# Side-chain swaps in a minibinder against ATP synthase subunit delta

The binder covers a mostly helical surface of ATP synthase subunit delta from an unclassified Candidatus Margulisiibacteriota bacterium, where hydrophobic patches lie among polar and charged residues. It is a 63-residue minibinder that meets this surface with three helices and their loops.

Target sequence: MDNRMVIARYVQSLIDAIQEKDLDVTLVILIHLKKIFDDNKKIYLYLKDPRVSDVEKIGMFNEILIRIQPINNYIMNFFILIVTEKRIMYLDGMLTLIEEKYNELMGIVYAVIHTPFPLSDTNVEAAIASLEKRLEKKIILNVKINKSLIGGIVITYLDKFINLSLQSRLEEFREL

Starting binder: MRKPYEEMTPEEREEYDRRDREELKAYLRPGSPKSAEFERLLEEALAQASGRRRRIVDEVLGR

Co-folded model of the target and the binder:
Amino acid sequence: MDNRMVIARYVQSLIDAIQEKDLDVTLVILIHLKKIFDDNKKIYLYLKDPRVSDVEKIGMFNEILIRIQPINNYIMNFFILIVTEKRIMYLDGMLTLIEEKYNELMGIVYAVIHTPFPLSDTNVEAAIASLEKRLEKKIILNVKINKSLIGGIVITYLDKFINLSLQSRLEEFREL
Amino acid sequence: MRKPYEEMTPEEREEYDRRDREELKAYLRPGSPKSAEFERLLEEALAQASGRRRRIVDEVLGR
Repeated sequence: MDNRMVIARYVQSLIDAIQEKDLDVTLVILIHLKKIFDDNKKIYLYLKDPRVSDVEKIGMFNEILIRIQPINNYIMNFFILIVTEKRIMYLDGMLTLIEEKYNELMGIVYAVIHTPFPLSDTNVEAAIASLEKRLEKKIILNVKINKSLIGGIVITYLDKFINLSLQSRLEEFREL
Repeated sequence: MRKPYEEMTPEEREEYDRRDREELKAYLRPGSPKSAEFERLLEEALAQASGRRRRIVDEVLGR
């Protein structure tokens, strides 16, 4: 079975199992766990060690969860399922897909401003507000410097782009 | 399964995938009959104290 098929199956099954009222909170906790695992590879080494029993691995997940959030039974069942089915190798991919699904559910759009010069915090905030008004979605914005841009700022999001002259865009941000 | 997934027709794959998703969901829902085994495994893990496990978590989380 293809790795993407396993990942998608587990993630979709989890999302479908969670009651609607609990969905956003549960996914947020999982995204938080993703950051912890990404920053602390020792946890993955422990979990992937074939000499560590299933019960020990389950205990590790529980120990981490109780320190971050109250125990969430969907999350505990998800991790126990992954341990008992020997799917820990897919865990990182599952957490990545969960983050993507959360962003889709919450209407969050990641956007990048490509600019030849640094932007002030005020200009960044204005760009976020303008995009949020235009797209009617929450914007998470990143700024990338590209000195090759002449006379314009490029904003990319959802595989689209907006090409703006610097003067026109600064006036728009100020007008809010 | 007698037939490998790769040899299944599209219709056979859809039914296999549907059954598998329903089974996974049943394990994931708290309080379901299939998830009761998971509650027992967690209880066993809690009863089996591990200083090694705790030290790793303390080190990782800055405790």

All structures and binding effects here are computed estimates that experiments would have to confirm. Each design makes swaps in the binder and is compared with the parent sequence, meaning the best one so far.

## R63K

What happens when the binder's last residue becomes lysine?

Prediction: R63K is expected to leave affinity essentially unchanged. Arg63 only grazes target Arg67, and lysine finds no lasting partner, so this loose end seems to contribute little. The parent sequence stays.

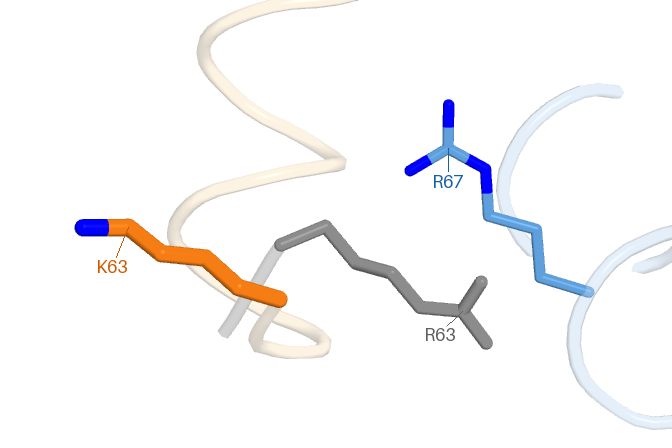
R63K near target Arg67, with the old side chain gray, the new one orange and target residues blue, as in all close-ups. Dashes in these pictures mark polar contacts in a single prediction; a bond that most other predictions lack is treated as absent in the text.

## R29E and V57D

How does the binder take two new acids, in the loop after helix 1 and in helix 3?

Prediction: It is predicted to bind far more weakly, and the pair is dropped. In the parent sequence, Arg29 rests on target Ala17, and Val57 on target Glu63, Ile64 and Arg67. The variant cannot be placed reliably, so its contacts are unknown. Burying aspartate beside an isoleucine and a glutamate could be costly, but neither swap is tested alone.

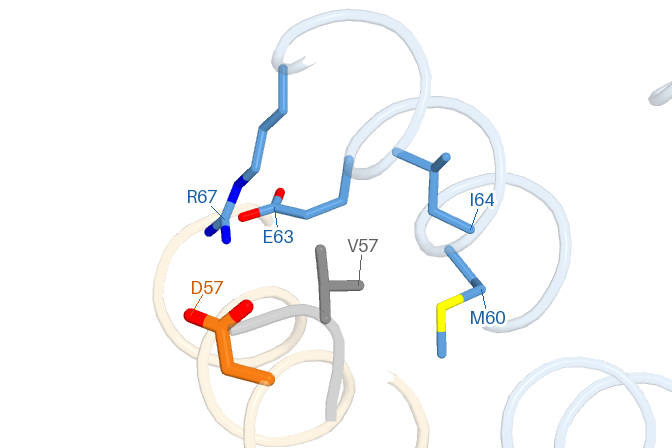
V57D, with the variant laid onto the earlier design's pose, beside target Met60, Glu63, Ile64 and Arg67.

## E44D

Does shortening an acid in helix 2 matter?

Prediction: E44D makes no appreciable difference to predicted binding and is not kept. Aspartate touches target Val55 as glutamate does, suggesting that this contact does not need the extra reach.

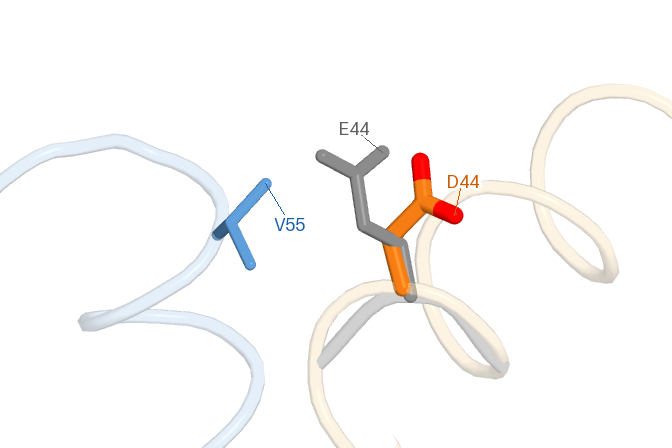
E44D beside target Val55.

## D20L and F38Y

What follows from leucine in helix 1 and tyrosine in helix 2?

Prediction: Expected affinity holds level, and the parent sequence stands. Leu20 still touches target Arg9 but cannot form the salt bridge that Asp20 makes. Tyr38 lies against target Asn77, Ile80 and Leu81 just as phenylalanine does. Unless the effects cancel, the bridge is dispensable and the ring's site tolerates a hydroxyl.

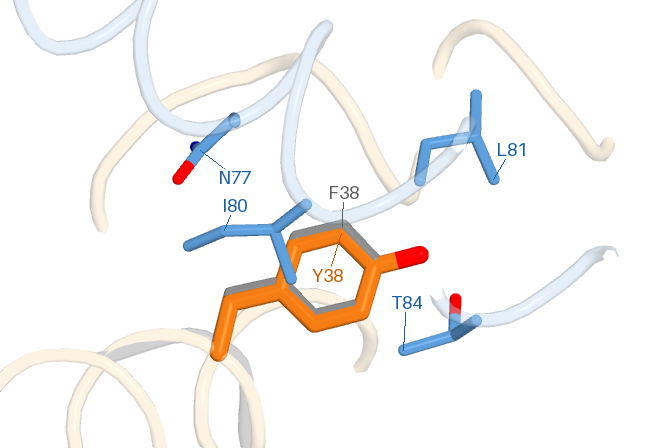
F38Y with target Asn77, Ile80, Leu81 and Thr84.

## D17Q and P30M

What if a helix 1 acid becomes an amide and the following loop trades proline for methionine?

Prediction: This design is a poorer predicted binder and is set aside. In the parent sequence, Asp17 forms a salt bridge with target Arg9, and Pro30 sits against target Asn73 and Tyr74. The swaps remove a charge and a rigid ring, and either might matter, but the variant's placement is too uncertain to tell.

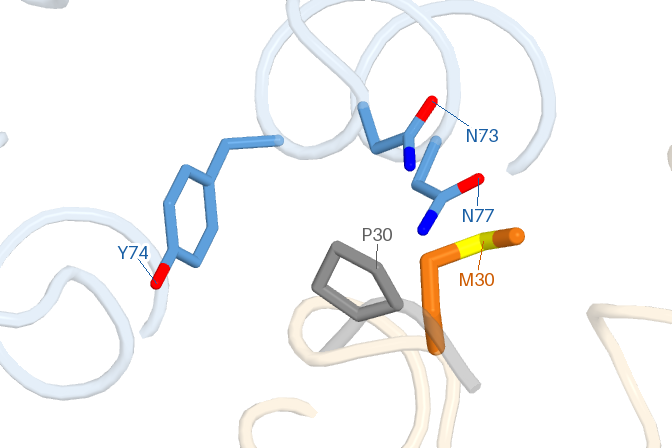
P30M near target Asn73, Tyr74 and Asn77.

## L42N and L46R

How do polar residues fare in place of two helix 2 leucines?

Prediction: The design is predicted to bind more tightly and becomes the parent sequence. Leu42 lies against target Asn62 and Met76; Asn42 hydrogen-bonds to that asparagine while touching target Met76 and Ile80. Arg46 also settles against target Asn62, which Leu46 only brushes. Polar company may suit this target amide better, though the credit belongs to the pair.

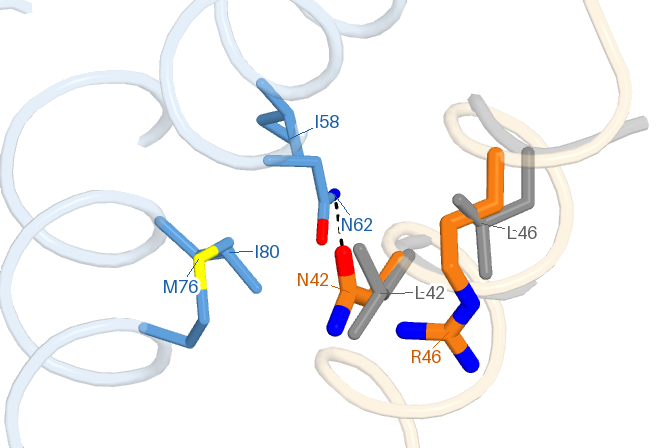
L42N and L46R with target Ile58, Asn62, Met76 and Ile80.

## L24R

What does arginine do in place of a helix 1 leucine?

Prediction: L24R is expected to enhance affinity and is carried forward. Arginine keeps leucine's contacts with target Arg9, Tyr10, Ser13 and Leu81 and adds a hydrogen bond to target Ser13. Its long stem probably stands in for leucine while its tip satisfies the hydroxyl. Around target Arg9, binder Tyr5 gains a hydrogen bond and binder Asp20 loses its salt bridge.

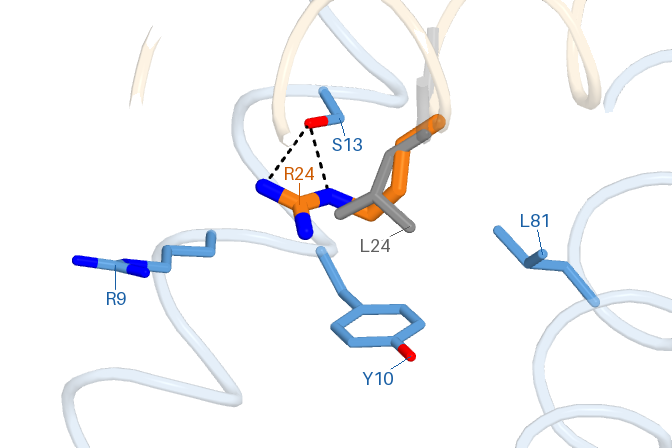
L24R among target Arg9, Tyr10, Ser13 and Leu81.

## P30N

What comes of asparagine at loop position 30?

Prediction: P30N is predicted to bind much more weakly and is discarded. Proline's contacts with target Asn73 and Tyr74 give way to a glancing touch on target Asn77. Further off, binder Tyr5 and Asp17 lose their polar links to target Arg9, although binder Arg29 gains hydrogen bonds to the target backbone. Proline may both fill its site and hold the loop in shape.

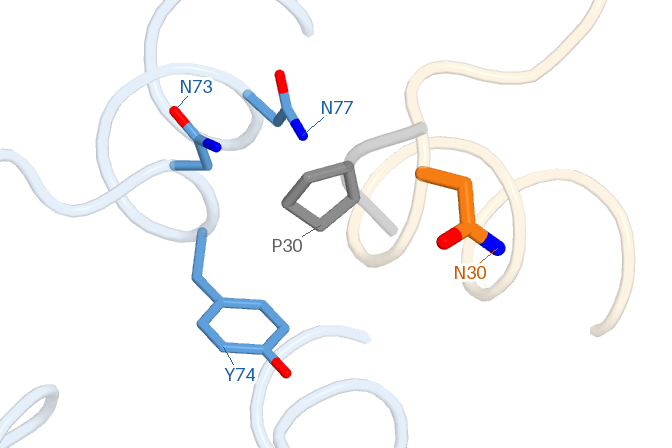
P30N near target Asn73, Tyr74 and Asn77.

## R21H and R53G

What if arginines in helices 1 and 3 become histidine and glycine?

Prediction: The result is a better predicted binder, and both swaps join the parent sequence. Arg21 hardly reaches target Ser13 and Asp16, whereas His21 hydrogen-bonds to both and touches target Gln12. Gly53 gives up arginine's salt bridge to target Glu63 and its packing against target Gly59 and Met60. Binder Arg29 also gains hydrogen bonds to the backbone of target Asp16 and Ala17. The compact, polar histidine is a plausible source of the gain, but it is not tested alone.

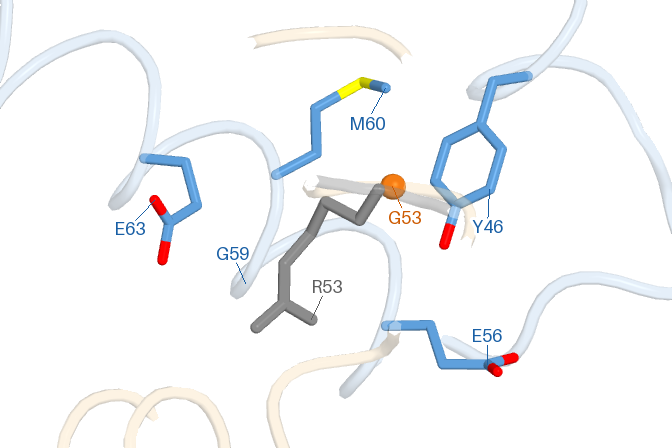
R53G with target Tyr46, Glu56, Gly59, Met60 and Glu63.

## P30M

How does methionine at position 30 fare by itself?

Prediction: P30M is expected to reduce affinity sharply, so proline stays. Like asparagine, methionine leaves target Asn73 and Tyr74 and merely skims target Asn77. Binder Phe38 also loses target Leu81, and binder Asn42 its hydrogen bond to target Asn62. Since polar and hydrophobic replacements both lose ground, proline's shape seems to be what counts.

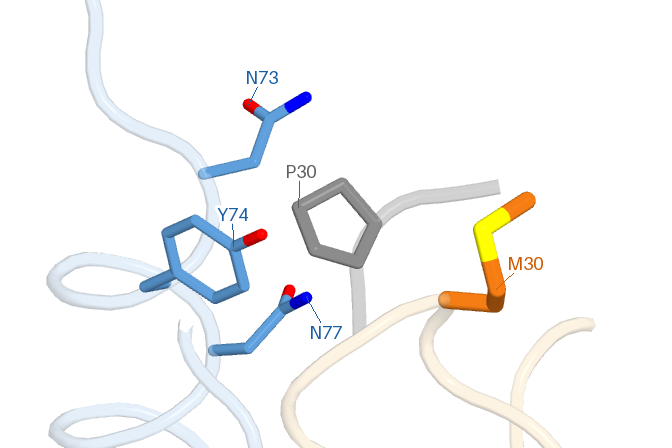
P30M beside target Asn73, Tyr74 and Asn77.

## K25P and S50N

What is the effect of proline in helix 1 with asparagine in the loop before helix 3?

Prediction: This design is a far poorer predicted binder and is not retained. Pro25 keeps lysine's contacts with target Ser13 and Ala17 but loses target Asp16, while Asn50 lets go of target Glu56, which serine touches. Binder His21 loses its hydrogen bonds to target Ser13 and Asp16, though binder Arg24 gains a salt bridge to target Glu85. Proline has no backbone NH and may distort the helix.

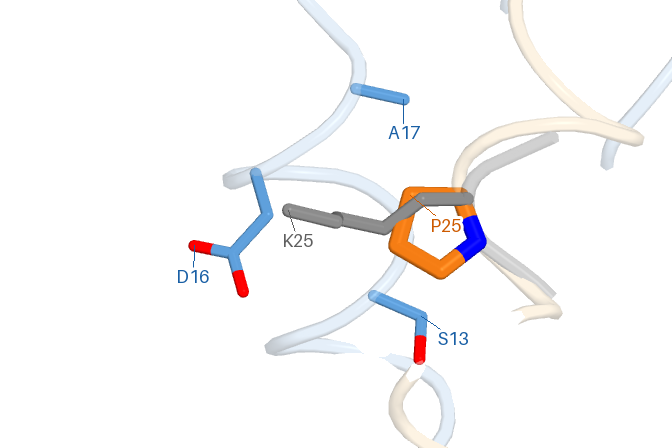
K25P with target Ser13, Asp16 and Ala17.

## R54K

Can lysine stand in for arginine at position 54 of helix 3?

Prediction: R54K is predicted to bind about as tightly as the parent sequence, which remains in place. Lysine still touches target Glu63 but loses the salt bridge and sits near the like charge of target Arg67. That bridge appears to be worth little.

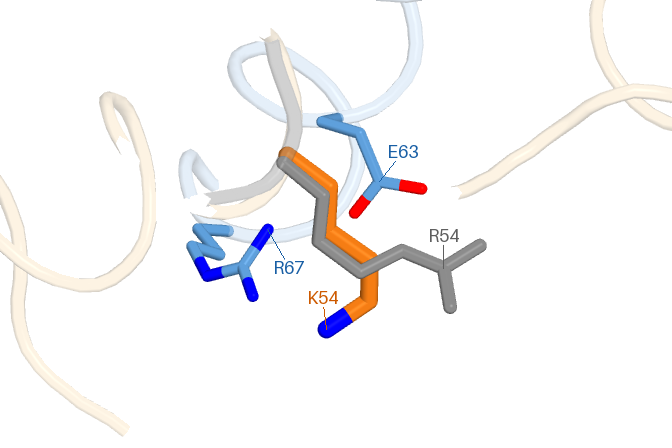
R54K with target Glu63 and Arg67.

## G53I and I56Y

What do two larger side chains do in helix 3?

Prediction: No clear change in affinity is expected, and neither is adopted. Ile53 fits against target Tyr46 and Met60, which glycine scarcely meets. Tyr56 keeps target Met60 but loses isoleucine's contacts with target Lys42 and Tyr46, and binder Arg52 parts from target Tyr46 and Asp49. Gains and losses may offset each other.

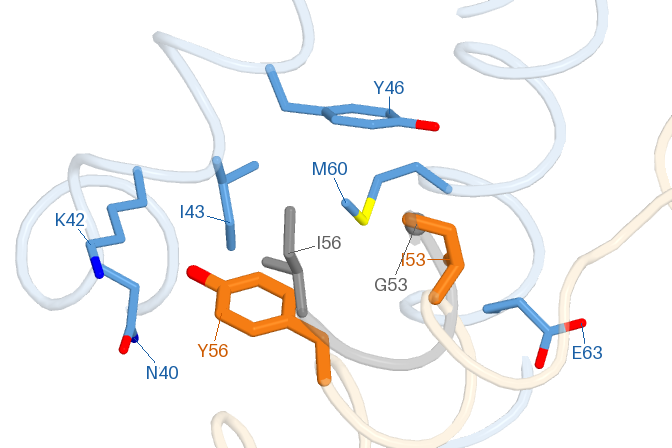
I56Y and G53I with target Asn40, Lys42, Ile43, Tyr46, Met60 and Glu63.

## R52Y and V57W

How does helix 3 take two aromatic rings?

Prediction: The pair is expected to reduce affinity and is left behind. Tyr52 keeps arginine's contact with target Tyr46 but not its salt bridge to target Asp49. Compared with valine, Trp57 additionally reaches target Phe37 and Ile43 and hydrogen-bonds to the backbone of target Met60, but loses target Arg67. Binder Leu61 comes away from target Ile36, so the large ring may gain contacts at its neighbor's expense.

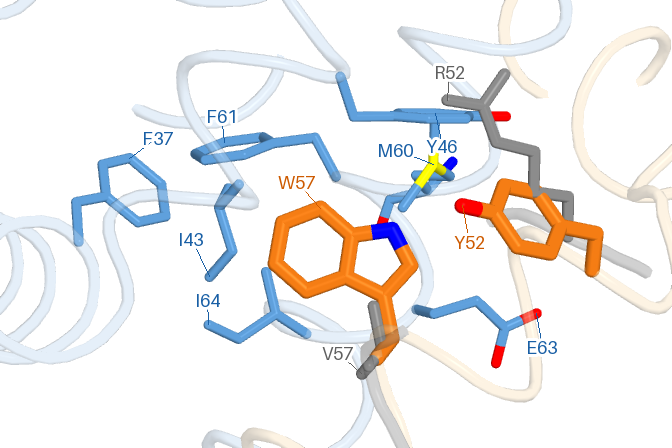
V57W and R52Y with target Phe37, Ile43, Tyr46, Met60, Phe61, Glu63 and Ile64.

## P30A and N42P

What if the loop loses its proline and helix 2 acquires one?

Prediction: The design is predicted to bind far more weakly, and the parent sequence is unchanged. Ala30 loses target Asn73 and Tyr74, and Pro42 loses asparagine's hold on target Asn62, Met76 and Ile80. Binder Phe38 moves from target Asn77, Ile80 and Leu81 to target Val55 and Ile58, suggesting that helix 2 has shifted. Either swap could contribute.

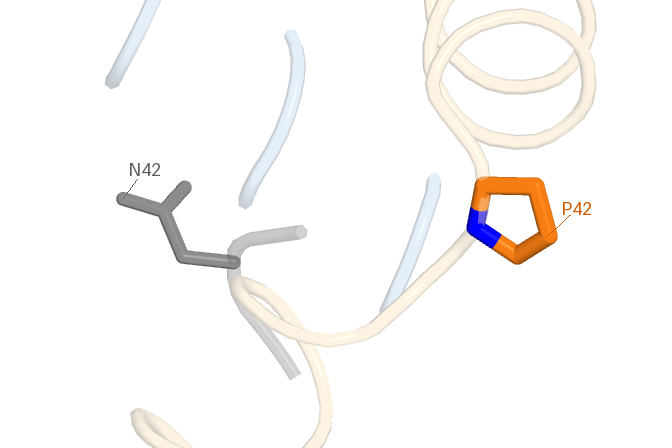
N42P, with the old binder laid onto the new pose and no target residue close enough to be drawn.

## R54Q

What happens with a neutral side chain at position 54?

Prediction: R54Q is neither a better nor a poorer predicted binder and is passed over. Glutamine touches target Glu63 without arginine's salt bridge, while the backbone of binder Val57 gains a hydrogen bond to target Arg67. As with lysine, the bridge seems optional.

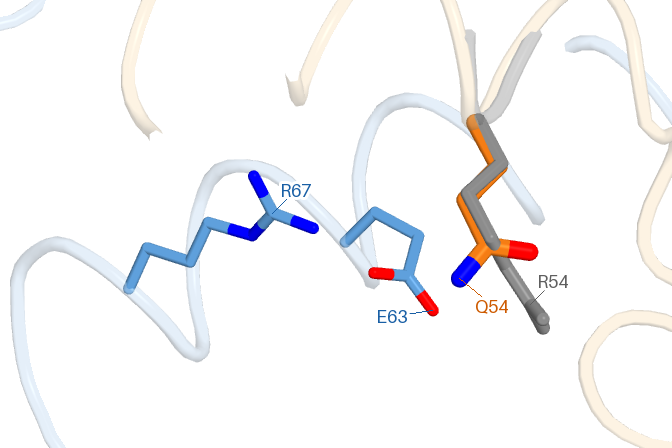
R54Q with target Glu63 and Arg67.

## L28W and R52K

What follows from tryptophan at the end of helix 1 and lysine in helix 3?

Prediction: A large drop in affinity is expected, so neither swap is kept. Trp28 retains most of leucine's surroundings, including target Leu14, Phe78 and Leu81, but loses target Ser13 and the backbone hydrogen bond to target Asn77. Neighboring binder Arg29 loses its hydrogen bonds to the target backbone, and Lys52 lacks arginine's salt bridge to target Asp49. Tryptophan may be too bulky here, though the lysine could share the blame.

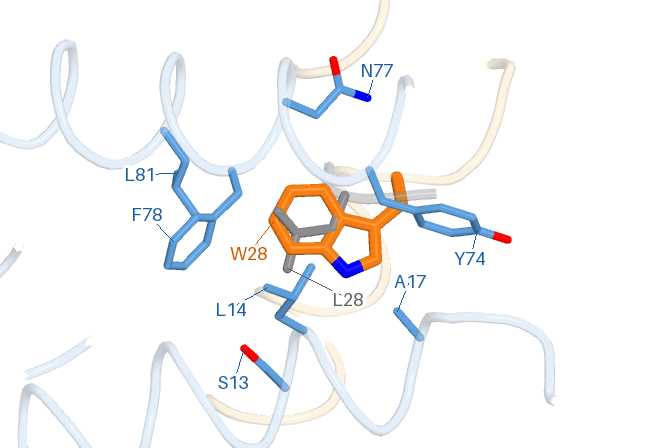
L28W among target Ser13, Leu14, Ala17, Tyr74, Asn77, Phe78 and Leu81.

## E59Q and R63M

Does removing two charges near the binder's C-terminus matter?

Prediction: Predicted binding stays comparable, and the parent sequence is retained. Gln59 replaces glutamate's salt bridge to target Lys42 with a hydrogen bond, which may be an adequate substitute. Met63 lies more fully against target Arg67 than arginine does, while binder Leu61 loses target Ile64.

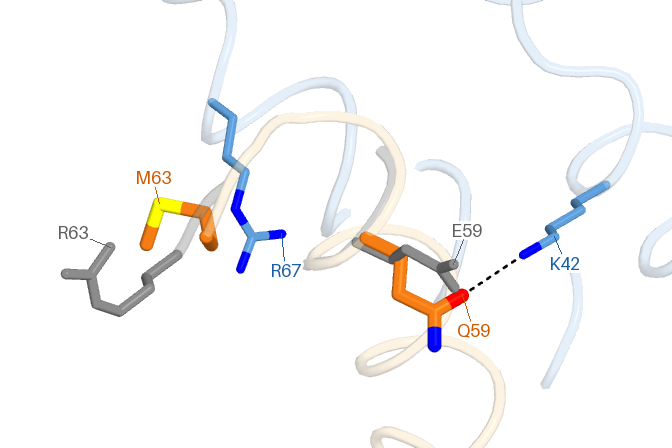
E59Q and R63M with target Lys42 and Arg67.

## K25L and S50N

How does leucine at position 25 fare alongside asparagine at position 50?

Prediction: Affinity is expected to be much the same, and the swaps are not taken up. Leu25 covers target Ser13, Asp16 and Ala17 as lysine does, and Asn50 again loses target Glu56. Because S50N is tolerated here, the earlier large loss with K25P and S50N most likely comes from the proline.

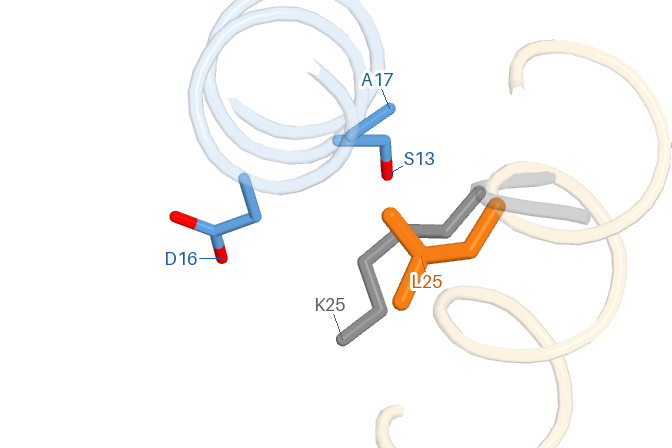
K25L with target Ser13, Asp16 and Ala17.

## The resulting binder

The best design carries R21H, L24R, L42N, L46R and R53G. It is predicted to bind far more tightly than the starting binder, with a confidently modelled interface.

Final sequence: MRKPYEEMTPEEREEYDRRDHEERKAYLRPGSPKSAEFERLNEEARAQASGRGRRIVDEVLGR

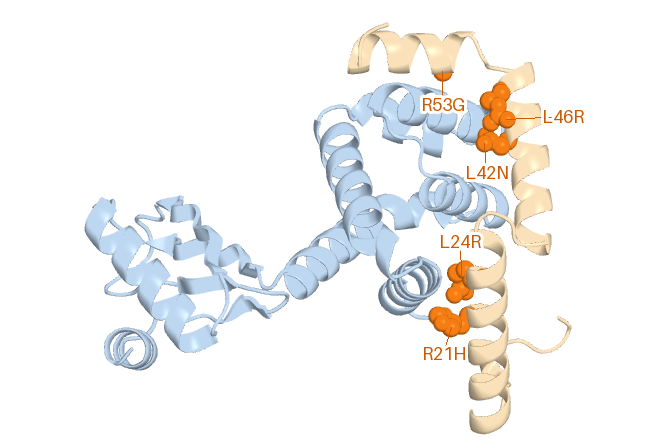
The whole final complex, with the target pale blue, the binder pale orange and side chains that differ from the start as orange spheres.

## What this target wants from a binder

The predictions favor hydrophobic anchors bordered by well-placed hydrogen bonds. Binder Leu28 sits against target Leu14, Phe78 and Leu81, and an aromatic ring at binder position 38 covers target Ile80 and Leu81. Binder Pro30, against target Asn73 and Tyr74, is the clearest requirement, since every design replacing it is a poorer predicted binder. Helix 3 supplies the aliphatic Ile56, Val57, Val60 and Leu61 to the patch around target Ile43, Met60 and Ile64.

At the polar sites, the predictions favor binder Arg24 and His21 facing target Ser13 and Asp16, and binder Asn42, introduced with Arg46, facing target Asn62. Only Arg24 shows its benefit as a lone swap. Binder positions 20, 44, 54, 59 and 63 tolerate the changes tried, and position 25 accepts leucine.

The predictions argue against proline at binder helix positions 25 and 42, tryptophan at 28 or 57, and acids at 29 and 57, though all of this evidence comes from paired swaps. They also suggest keeping binder Arg52, which pairs with target Asp49, with the same caution.